Lecture notes: a nanobody on a charged helix and its neighboring strands

The target is a bacterial VOC domain-containing protein; VOC stands for vicinal oxygen chelate, a family that includes many metal-dependent enzymes. The sequence used here may be one domain of a longer protein.

Target sequence: MEITLNHTIVSSHDNVSSAKYYERIFGFEFIKVWGHFAVVKVNQTLSLDFMNASDFSTQHYAFKVSDVQFDEIFARIKNESIPFGSGPVSFDDGKINNNDGGRGVYFKDPNGHMLEIITKDYVLD

The site poses a mixed chemical problem. On a helical stretch, the target shows Glu72, Arg76 and Lys78, with the smaller or less polar Val68 and Ala75 among them and Asn79 at one end. Beside it lie Glu29 and Lys41 on strands, and Gly27, Val42, Asn43 and Gln44 in loops. A binder must therefore answer charges of both signs while finding enough nonpolar surface to cover.

The binder is a nanobody, a single antibody domain that makes contact mostly through three loops, CDR1 to CDR3. Residues are numbered sequentially along the chain shown, not by an antibody scheme.

Starting nanobody: QVQLQESGGGLVQAGGSLRLSCAVSGIIFSTFWMYWYRQAPGKQRELVAIIDKDGVEVYADSAKGRFTISRDNTKNTVYLQMDNLKPEDTAVYYCNAKRFLKDYWGQGTQVTVSS

Here is the predicted structure of the unmutated complex.
Amino acid sequence: MEITLNHTIVSSHDNVSSAKYYERIFGFEFIKVWGHFAVVKVNQTLSLDFMNASDFSTQHYAFKVSDVQFDEIFARIKNESIPFGSGPVSFDDGKINNNDGGRGVYFKDPNGHMLEIITKDYVLD
Amino acid sequence: QVQLQESGGGLVQAGGSLRLSCAVSGIIFSTFWMYWYRQAPGKQRELVAIIDKDGVEVYADSAKGRFTISRDNTKNTVYLQMDNLKPEDTAVYYCNAKRFLKDYWGQGTQVTVSS
């Protein structure tokens, strides 16, 4: 059995609205509110536990997706007029990238976290 | 067992309209996000439209302004109204239902738009 990340806390301004954002944009499943957490399942093993916080550092989350999932997520990003871009600095240039032989795009969640979807793993040299 | 059955395809002249339907059984339909895809010969399958479980509609650029997705949760059916059809809309149209790790496809219905 390989080691996998099972869950992580995501600081948020509003845990339920953040969980609904990730459900709506990515197609993840908002499971329930559990104590201080709004719990969202990403896949069979990984959950994101959104927790309300008044002060936090923003983070970067990248998700590997299929080409079909990329098209679905990107269509939702555009439909909601969410700024998106080709890189972490250029997160709002209105372009996607092909940096690793696949597609990638950056955008922010409502908490200021930098989100990314990619269709191919980045190349480690 | 889950079944998605598309209907309403056929031959239509350019500028015409068609309404596709997809009847769904074997799932709790109201909890699923519903999709239309299409695939023309020699091309990759492409997204046409999405309607989520709350009724929010999302369209690919090629469909905006001409196509309308809708759902009727009492009939377990999703629809695609296609207006002002063009020859480039000729494709097999597929219905798709997704919820989290569940991903179900119909067999497709042919739409042919003659000039």

In the starting model, the binder's Trp33 and Tyr35 (CDR1) and Ile50 and Val58 (CDR2) lie along the helix side, with Trp33 also reaching the target's Glu23, Arg24 and Gly27. Framework Tyr37 joins them at Val68 and Glu72. In CDR3, Lys98 pairs with Glu72, Arg99 with Glu29, and Phe100 and Leu101 cover the strand and loop residues. Lys53 pairs with Glu23, and Asp61 with Lys78.

All structures and outcomes here are computed; none has been measured. Each candidate is compared with the current lead, which at first is the starting design.

1. The first candidate carries Phe100His/Leu101Phe, two neighboring substitutions in CDR3, and it ranks far lower than the current lead. In the lead, Phe100 packs against the target's Glu29, Lys41, Val42 and Asn43, while Leu101 covers Asn43 and Gln44. The new side chains cannot be placed reliably. Exchanging a nonpolar ring for a more polar one at 100 may contribute, but the pair is not separated. The lead stays.

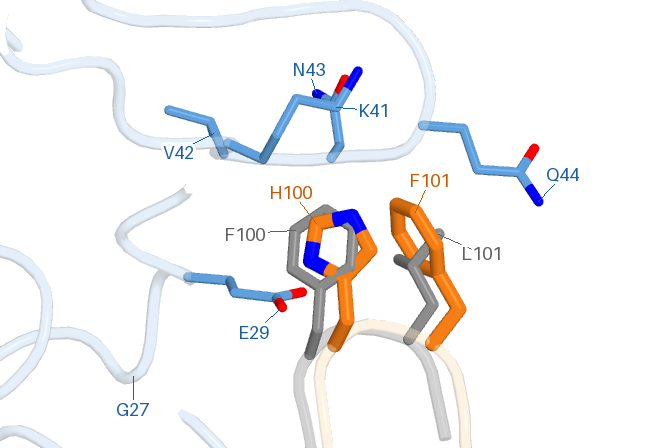
Close-up of Phe100His/Leu101Phe, with the old side chains gray, the new ones orange, and the target's Gly27, Glu29, Lys41, Val42, Asn43 and Gln44 blue. In every panel, a dashed line is a polar contact in that particular model; the text follows the consensus of the predictions, so the two can differ.

2. Tyr35Glu/Glu57Asn changes CDR1 and CDR2 together and is predicted to be severely damaging. Tyr35 packs on the target's Glu72 and hydrogen-bonds to Arg76; Glu57 makes only marginal contact with Asn79. Neither replacement has a dependable modelled position. One plausible reason is that a second acid is unwelcome near Glu72, though the share of each substitution is unknown. The lead is unchanged.

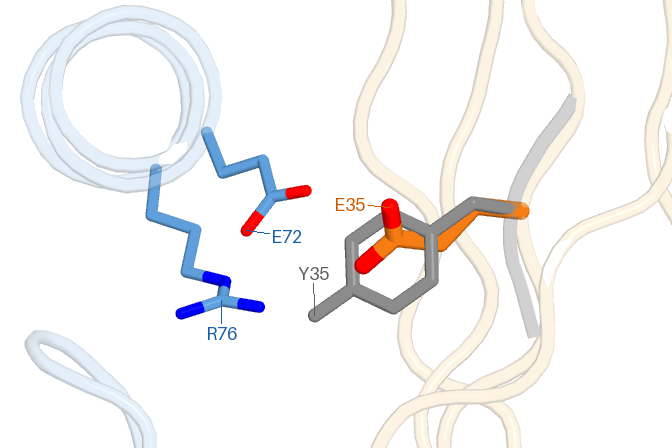
Close-up of Tyr35Glu, laid onto the earlier design's pose, with the target's Glu72 and Arg76.

3. Trp33Ser replaces a large CDR1 aromatic with a small polar residue, and the candidate is predicted to bind better than the lead. Trp33 packs on the target's Glu23, Arg24, Gly27 and Arg76, whereas Ser33 holds no lasting contact. The contact list does not explain the gain: it shows only losses at this position. Ser33 is carried forward in the new lead.

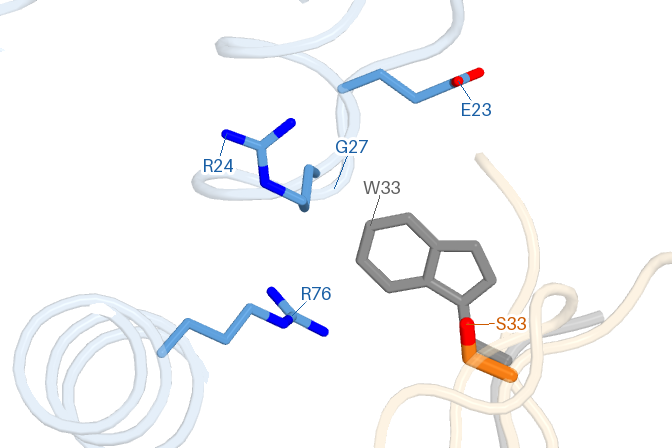
Close-up of Trp33Ser, with the target's Glu23, Arg24, Gly27 and Arg76.

4. Lys98Tyr, in CDR3, comes out far behind in the prediction. Lys98 both packs on the target's Glu72 and forms a salt bridge with it. Tyrosine carries no positive charge, so losing that pairing is a likely cost, although the model gives Tyr98 no trustworthy position. The lead keeps Lys98.

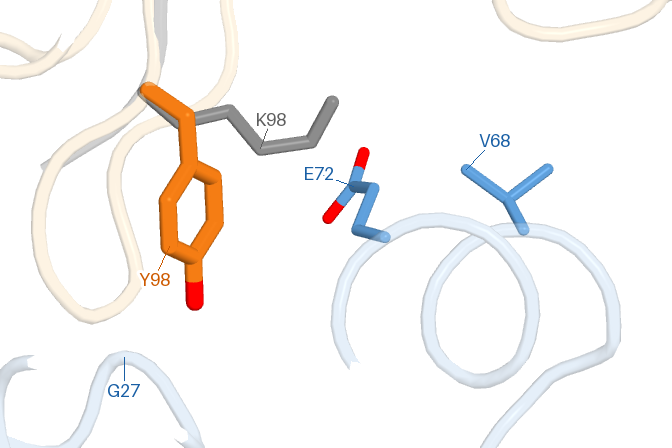
Close-up of Lys98Tyr, laid onto the earlier design's pose, with the target's Gly27, Val68 and Glu72.

5. Phe100Tyr adds a single hydroxyl to the CDR3 ring, and the candidate is predicted to bind worse. In the current lead, Phe100 covers the target's Phe28, Glu29, Lys41, Val42 and Asn43. Tyr100 keeps Glu29, Lys41 and Asn43 and gains a hydrogen bond to the backbone of Asn43, but loses Phe28 and Val42. The added polarity probably does not repay the lost nonpolar contact. Phe100 remains.

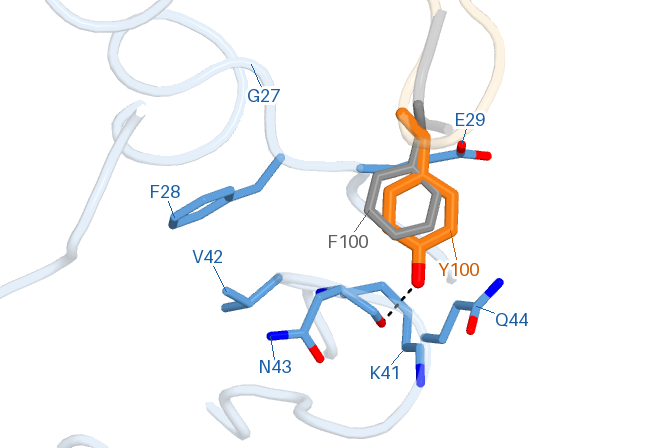
Close-up of Phe100Tyr, with the target's Gly27, Phe28, Glu29, Lys41, Val42, Asn43 and Gln44.

6. Ile50Trp enlarges a CDR2 side chain considerably, and it is computed to be highly unfavorable. Ile50 sits against the target's Glu72 and Arg76. Trp50 has no reliable placement, which leaves its contacts unreadable; its much greater bulk may simply be hard to fit here. The lead retains Ile50.

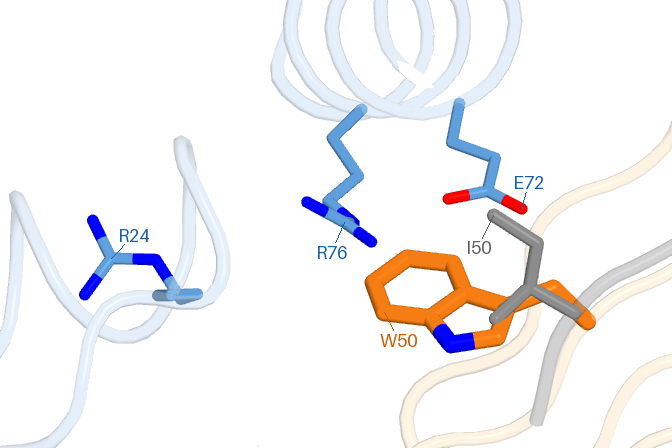
Close-up of Ile50Trp, with the target's Arg24, Glu72 and Arg76.

7. Val58Asp puts an acid into CDR2, and the candidate ranks far lower. Val58 packs on the target's Ala75, Arg76 and Asn79, and the model cannot settle where Asp58 would go. Arg76 might seem to invite a negative charge, but the loss of nonpolar packing probably outweighs that attraction. The lead does not change.

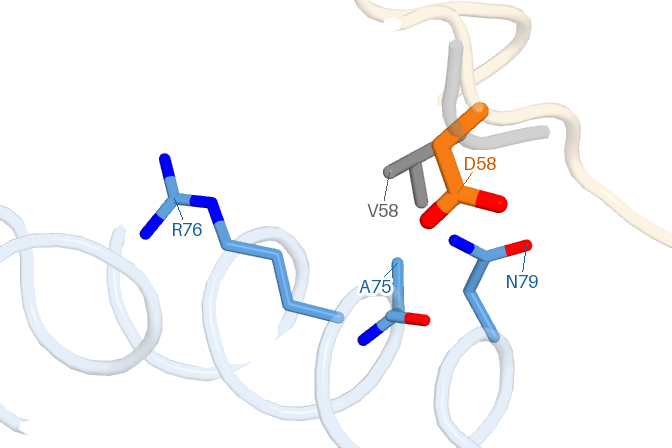
Close-up of Val58Asp, with the target's Ala75, Arg76 and Asn79.

8. Val56Thr, also in CDR2, is predicted to be advantageous. The residue itself touches the target only marginally, at Asn79, both before and after. The visible change is elsewhere: the binder's Asp52 now forms a salt bridge with the target's Arg76. That pairing of opposite charges may account for the gain. Thr56 joins Ser33 in the new lead.

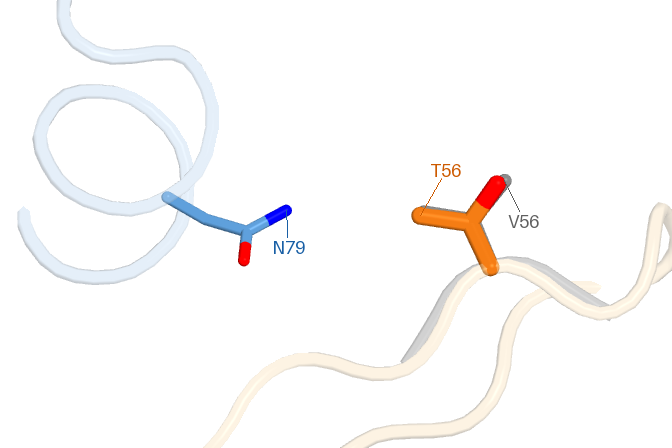
Close-up of Val56Thr, with the target's Asn79.

9. Ile28Thr/Val58Ile combines a CDR1 and a CDR2 substitution, and the candidate ranks higher than the lead. Position 28 has no lasting contact with the target in either form. Ile58 packs on the same residues as Val58 did: Ala75, Arg76 and Asn79. Ile58's extra nonpolar bulk may help there, but the two substitutions are not tested apart. Both enter the new lead.

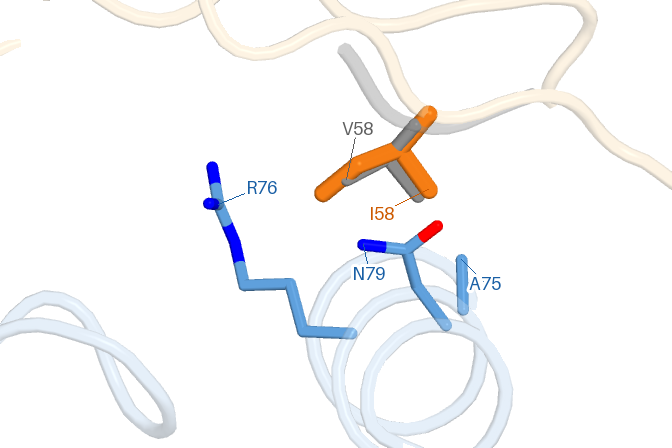
Close-up of Val58Ile, with the target's Ala75, Arg76 and Asn79.

10. Thr56Val/Ile58Val returns two CDR2 positions to their starting residues, and it comes out behind in the prediction. Val58 keeps Ala75 and Asn79 but loses Arg76, while Val56 still only grazes Asn79. Ile50 gains contact with Glu72, yet the salt bridge between Asp52 and the target's Arg76 disappears. Losing that charge pair is a reasonable explanation, though the pair cannot be divided. The lead keeps Thr56 and Ile58.

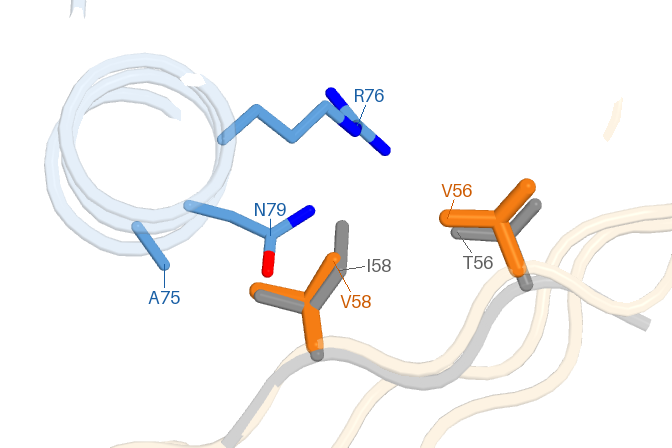
Close-up of Thr56Val/Ile58Val, with the target's Ala75, Arg76 and Asn79.

11. Phe32Tyr adds a hydroxyl to a CDR1 ring, and it is predicted to be tolerated, ranking about level with the lead. Neither Phe32 nor Tyr32 makes a lasting contact with the target, which fits the absence of a clear effect. With no gain to carry forward, the lead keeps Phe32.

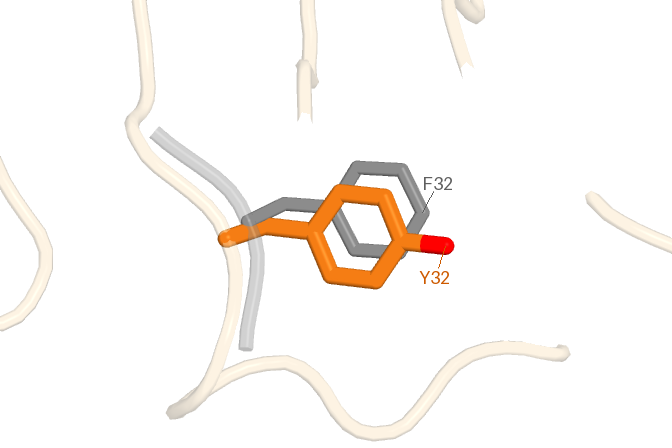
Close-up of Phe32Tyr, with no target residue close enough to be drawn.

12. Phe100Tyr is now tried in the newer lead, and here it is predicted to bind far worse. Tyr100 again hydrogen-bonds to the backbone of the target's Asn43 and again loses Phe28 and Val42. Arg99 gains a salt bridge with Glu29, while Ile50 loses its contact with Arg76. As before, a more polar ring seems a poor exchange for the nonpolar contact. Phe100 stays.

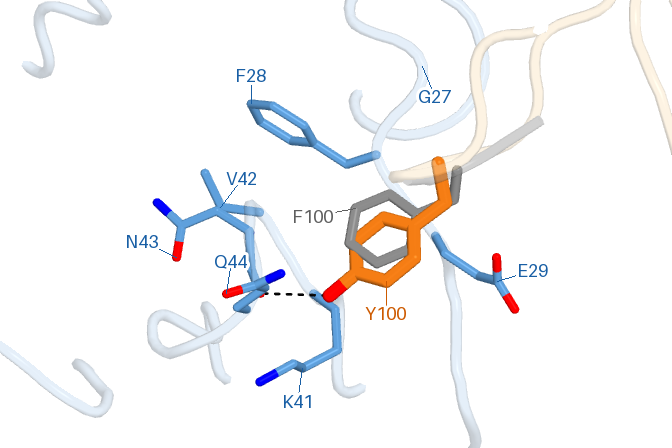
Close-up of Phe100Tyr in the newer lead, with the target's Gly27, Phe28, Glu29, Lys41, Val42, Asn43 and Gln44.

13. Ser33Trp/Ile58Val restores the starting residues in CDR1 and CDR2, and the candidate ranks far lower. Trp33 recovers its packing on the target's Glu23, Arg24, Gly27 and Arg76, and Lys53 pairs with Glu23. Against this, Val58 no longer reaches Arg76, and Ile50 exchanges Arg76 for Glu72. More contacts at position 33 do not bring a better prediction, and the contacts do not show why. The lead stands.

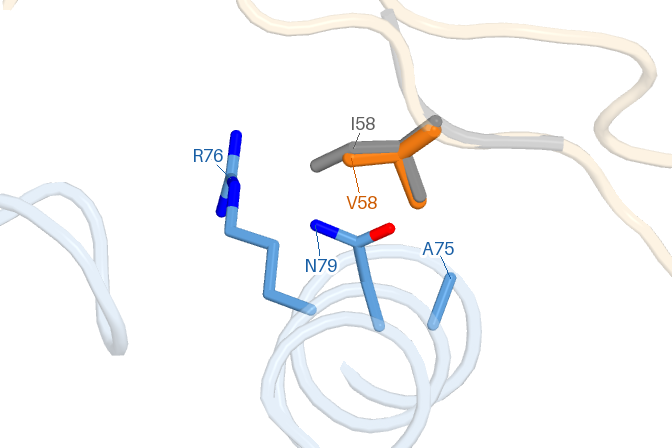
Close-up of Ile58Val, with the target's Ala75, Arg76 and Asn79.

14. Asp52Ile removes a charge from CDR2, and it is computed to be highly unfavorable. In the lead, Asp52 forms a salt bridge with the target's Arg76. Isoleucine cannot make one, which probably explains much of the drop, though Ile52 itself is not placed with confidence. Asp52 is kept.

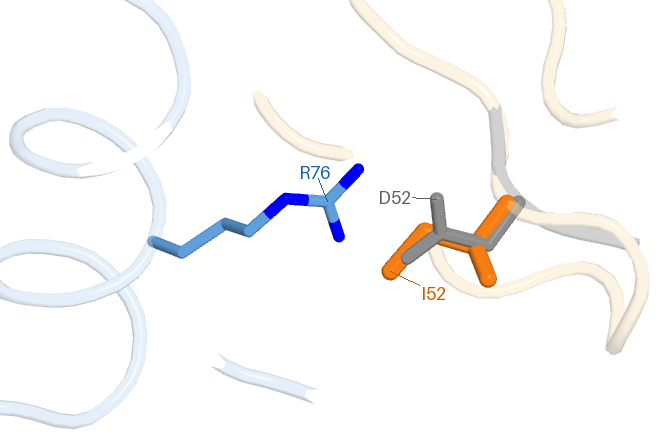
Close-up of Asp52Ile, laid onto the earlier design's pose, with the target's Arg76.

15. Lys98Arg/Phe100Tyr makes two CDR3 substitutions, and the candidate falls far behind in the prediction. Lys98 pairs with the target's Glu72, and Phe100 covers Phe28, Glu29, Lys41, Val42 and Asn43; neither new side chain is positioned reliably. Arginine preserves the positive charge, and Phe100Tyr is already predicted to be damaging alone, so this result says little about Arg98 itself. The lead is unchanged.

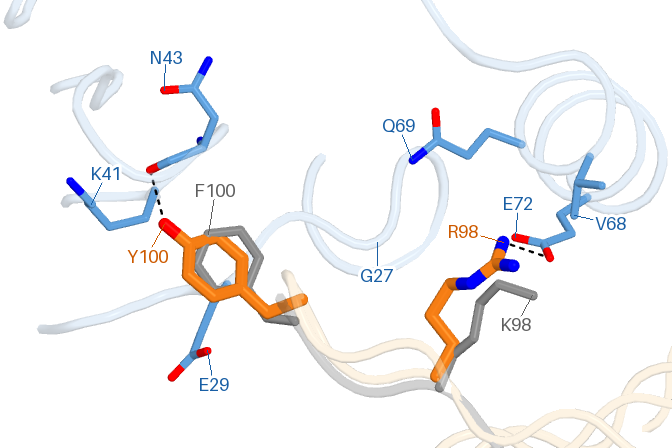
Close-up of Lys98Arg/Phe100Tyr, with the target's Gly27, Glu29, Lys41, Asn43, Val68, Gln69 and Glu72.

16. Asp52Lys reverses the charge at this CDR2 position, and the candidate is predicted to bind far worse. The salt bridge from Asp52 to the target's Arg76 cannot survive the exchange, and two positive charges would be expected to repel. The model offers no firm position for Lys52. Asp52 remains in the lead.

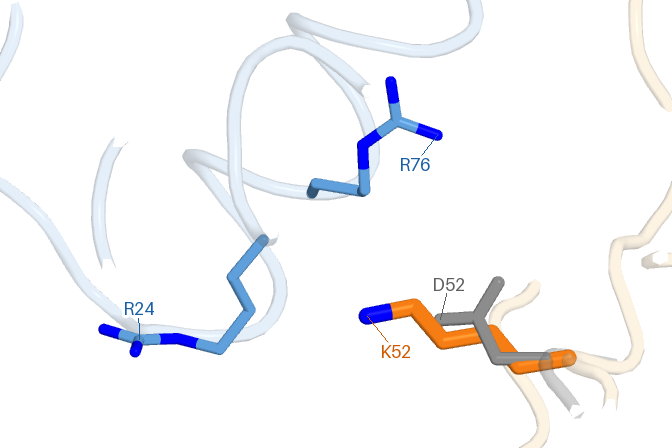
Close-up of Asp52Lys, with the target's Arg24 and Arg76.

17. Ile58Leu exchanges two nonpolar CDR2 side chains of equal size, yet it is predicted to be severely damaging. Leu58 packs on the same target residues as Ile58: Ala75, Arg76 and Asn79. The contacts therefore do not explain the result; the different branching of the two side chains may matter. Ile58 stays.

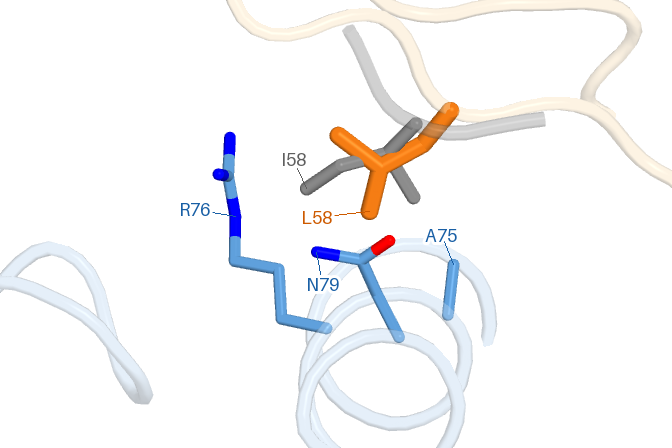
Close-up of Ile58Leu, with the target's Ala75, Arg76 and Asn79.

18. Lys98Val/Leu101Asn alters both ends of the CDR3 contact, and it ranks far lower. Lys98 forms the salt bridge with the target's Glu72, and Leu101 packs on Gln44. Valine has no charge to offer Glu72, a likely part of the loss, but neither new residue is confidently placed and the effects are not separated. The lead is retained.

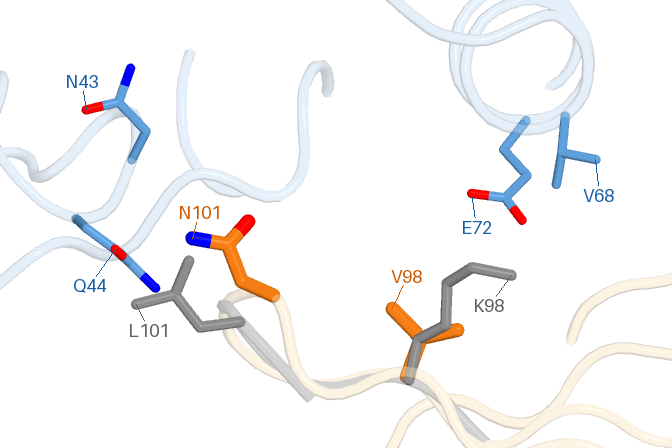
Close-up of Lys98Val/Leu101Asn, laid onto the earlier design's pose, with the target's Asn43, Gln44, Val68 and Glu72.

The overall best is thus the lead from candidate 9, which carries Ile28Thr, Trp33Ser, Val56Thr and Val58Ile. It is predicted to bind far better than the starting design, with moderate confidence in its modelled interface.

Final nanobody: QVQLQESGGGLVQAGGSLRLSCAVSGITFSTFSMYWYRQAPGKQRELVAIIDKDGTEIYADSAKGRFTISRDNTKNTVYLQMDNLKPEDTAVYYCNAKRFLKDYWGQGTQVTVSS

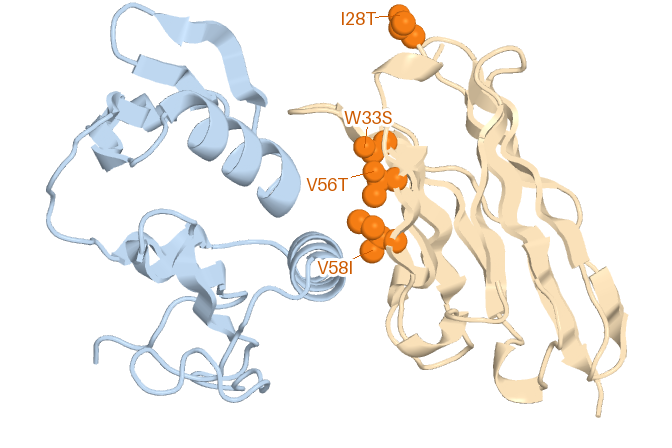
The whole final complex, with the target pale blue, the binder pale orange, and the side chains that differ from the start shown as orange spheres.

What this target wants from a binder, as far as the predictions show, is charge pairing on the helix and nonpolar cover beside it. At position 52 they favor an acid facing the target's Arg76; a nonpolar or basic residue there ranks far lower. At 98 they favor lysine facing Glu72. Tyrosine fares badly alone, while valine and arginine have been tried only alongside other substitutions.

Position 100 calls for phenylalanine over the target's Phe28 and Val42 and their neighbors. Tyrosine ranks lower in two separate leads, despite its added hydrogen bond. At 58, a nonpolar side chain suits Ala75, Arg76 and Asn79: aspartate and leucine are each predicted to be damaging, while the preference for isoleucine over valine rests on combined substitutions. At 50, isoleucine is favored over the much bulkier tryptophan.

Tyr35 and Leu101 look worth keeping, but their replacements were never tested alone. Position 33 favors small serine over tryptophan, a reminder that more contact need not mean a better prediction. Threonine at 56 is favored although it hardly meets the target itself, and position 32 accepts either phenylalanine or tyrosine.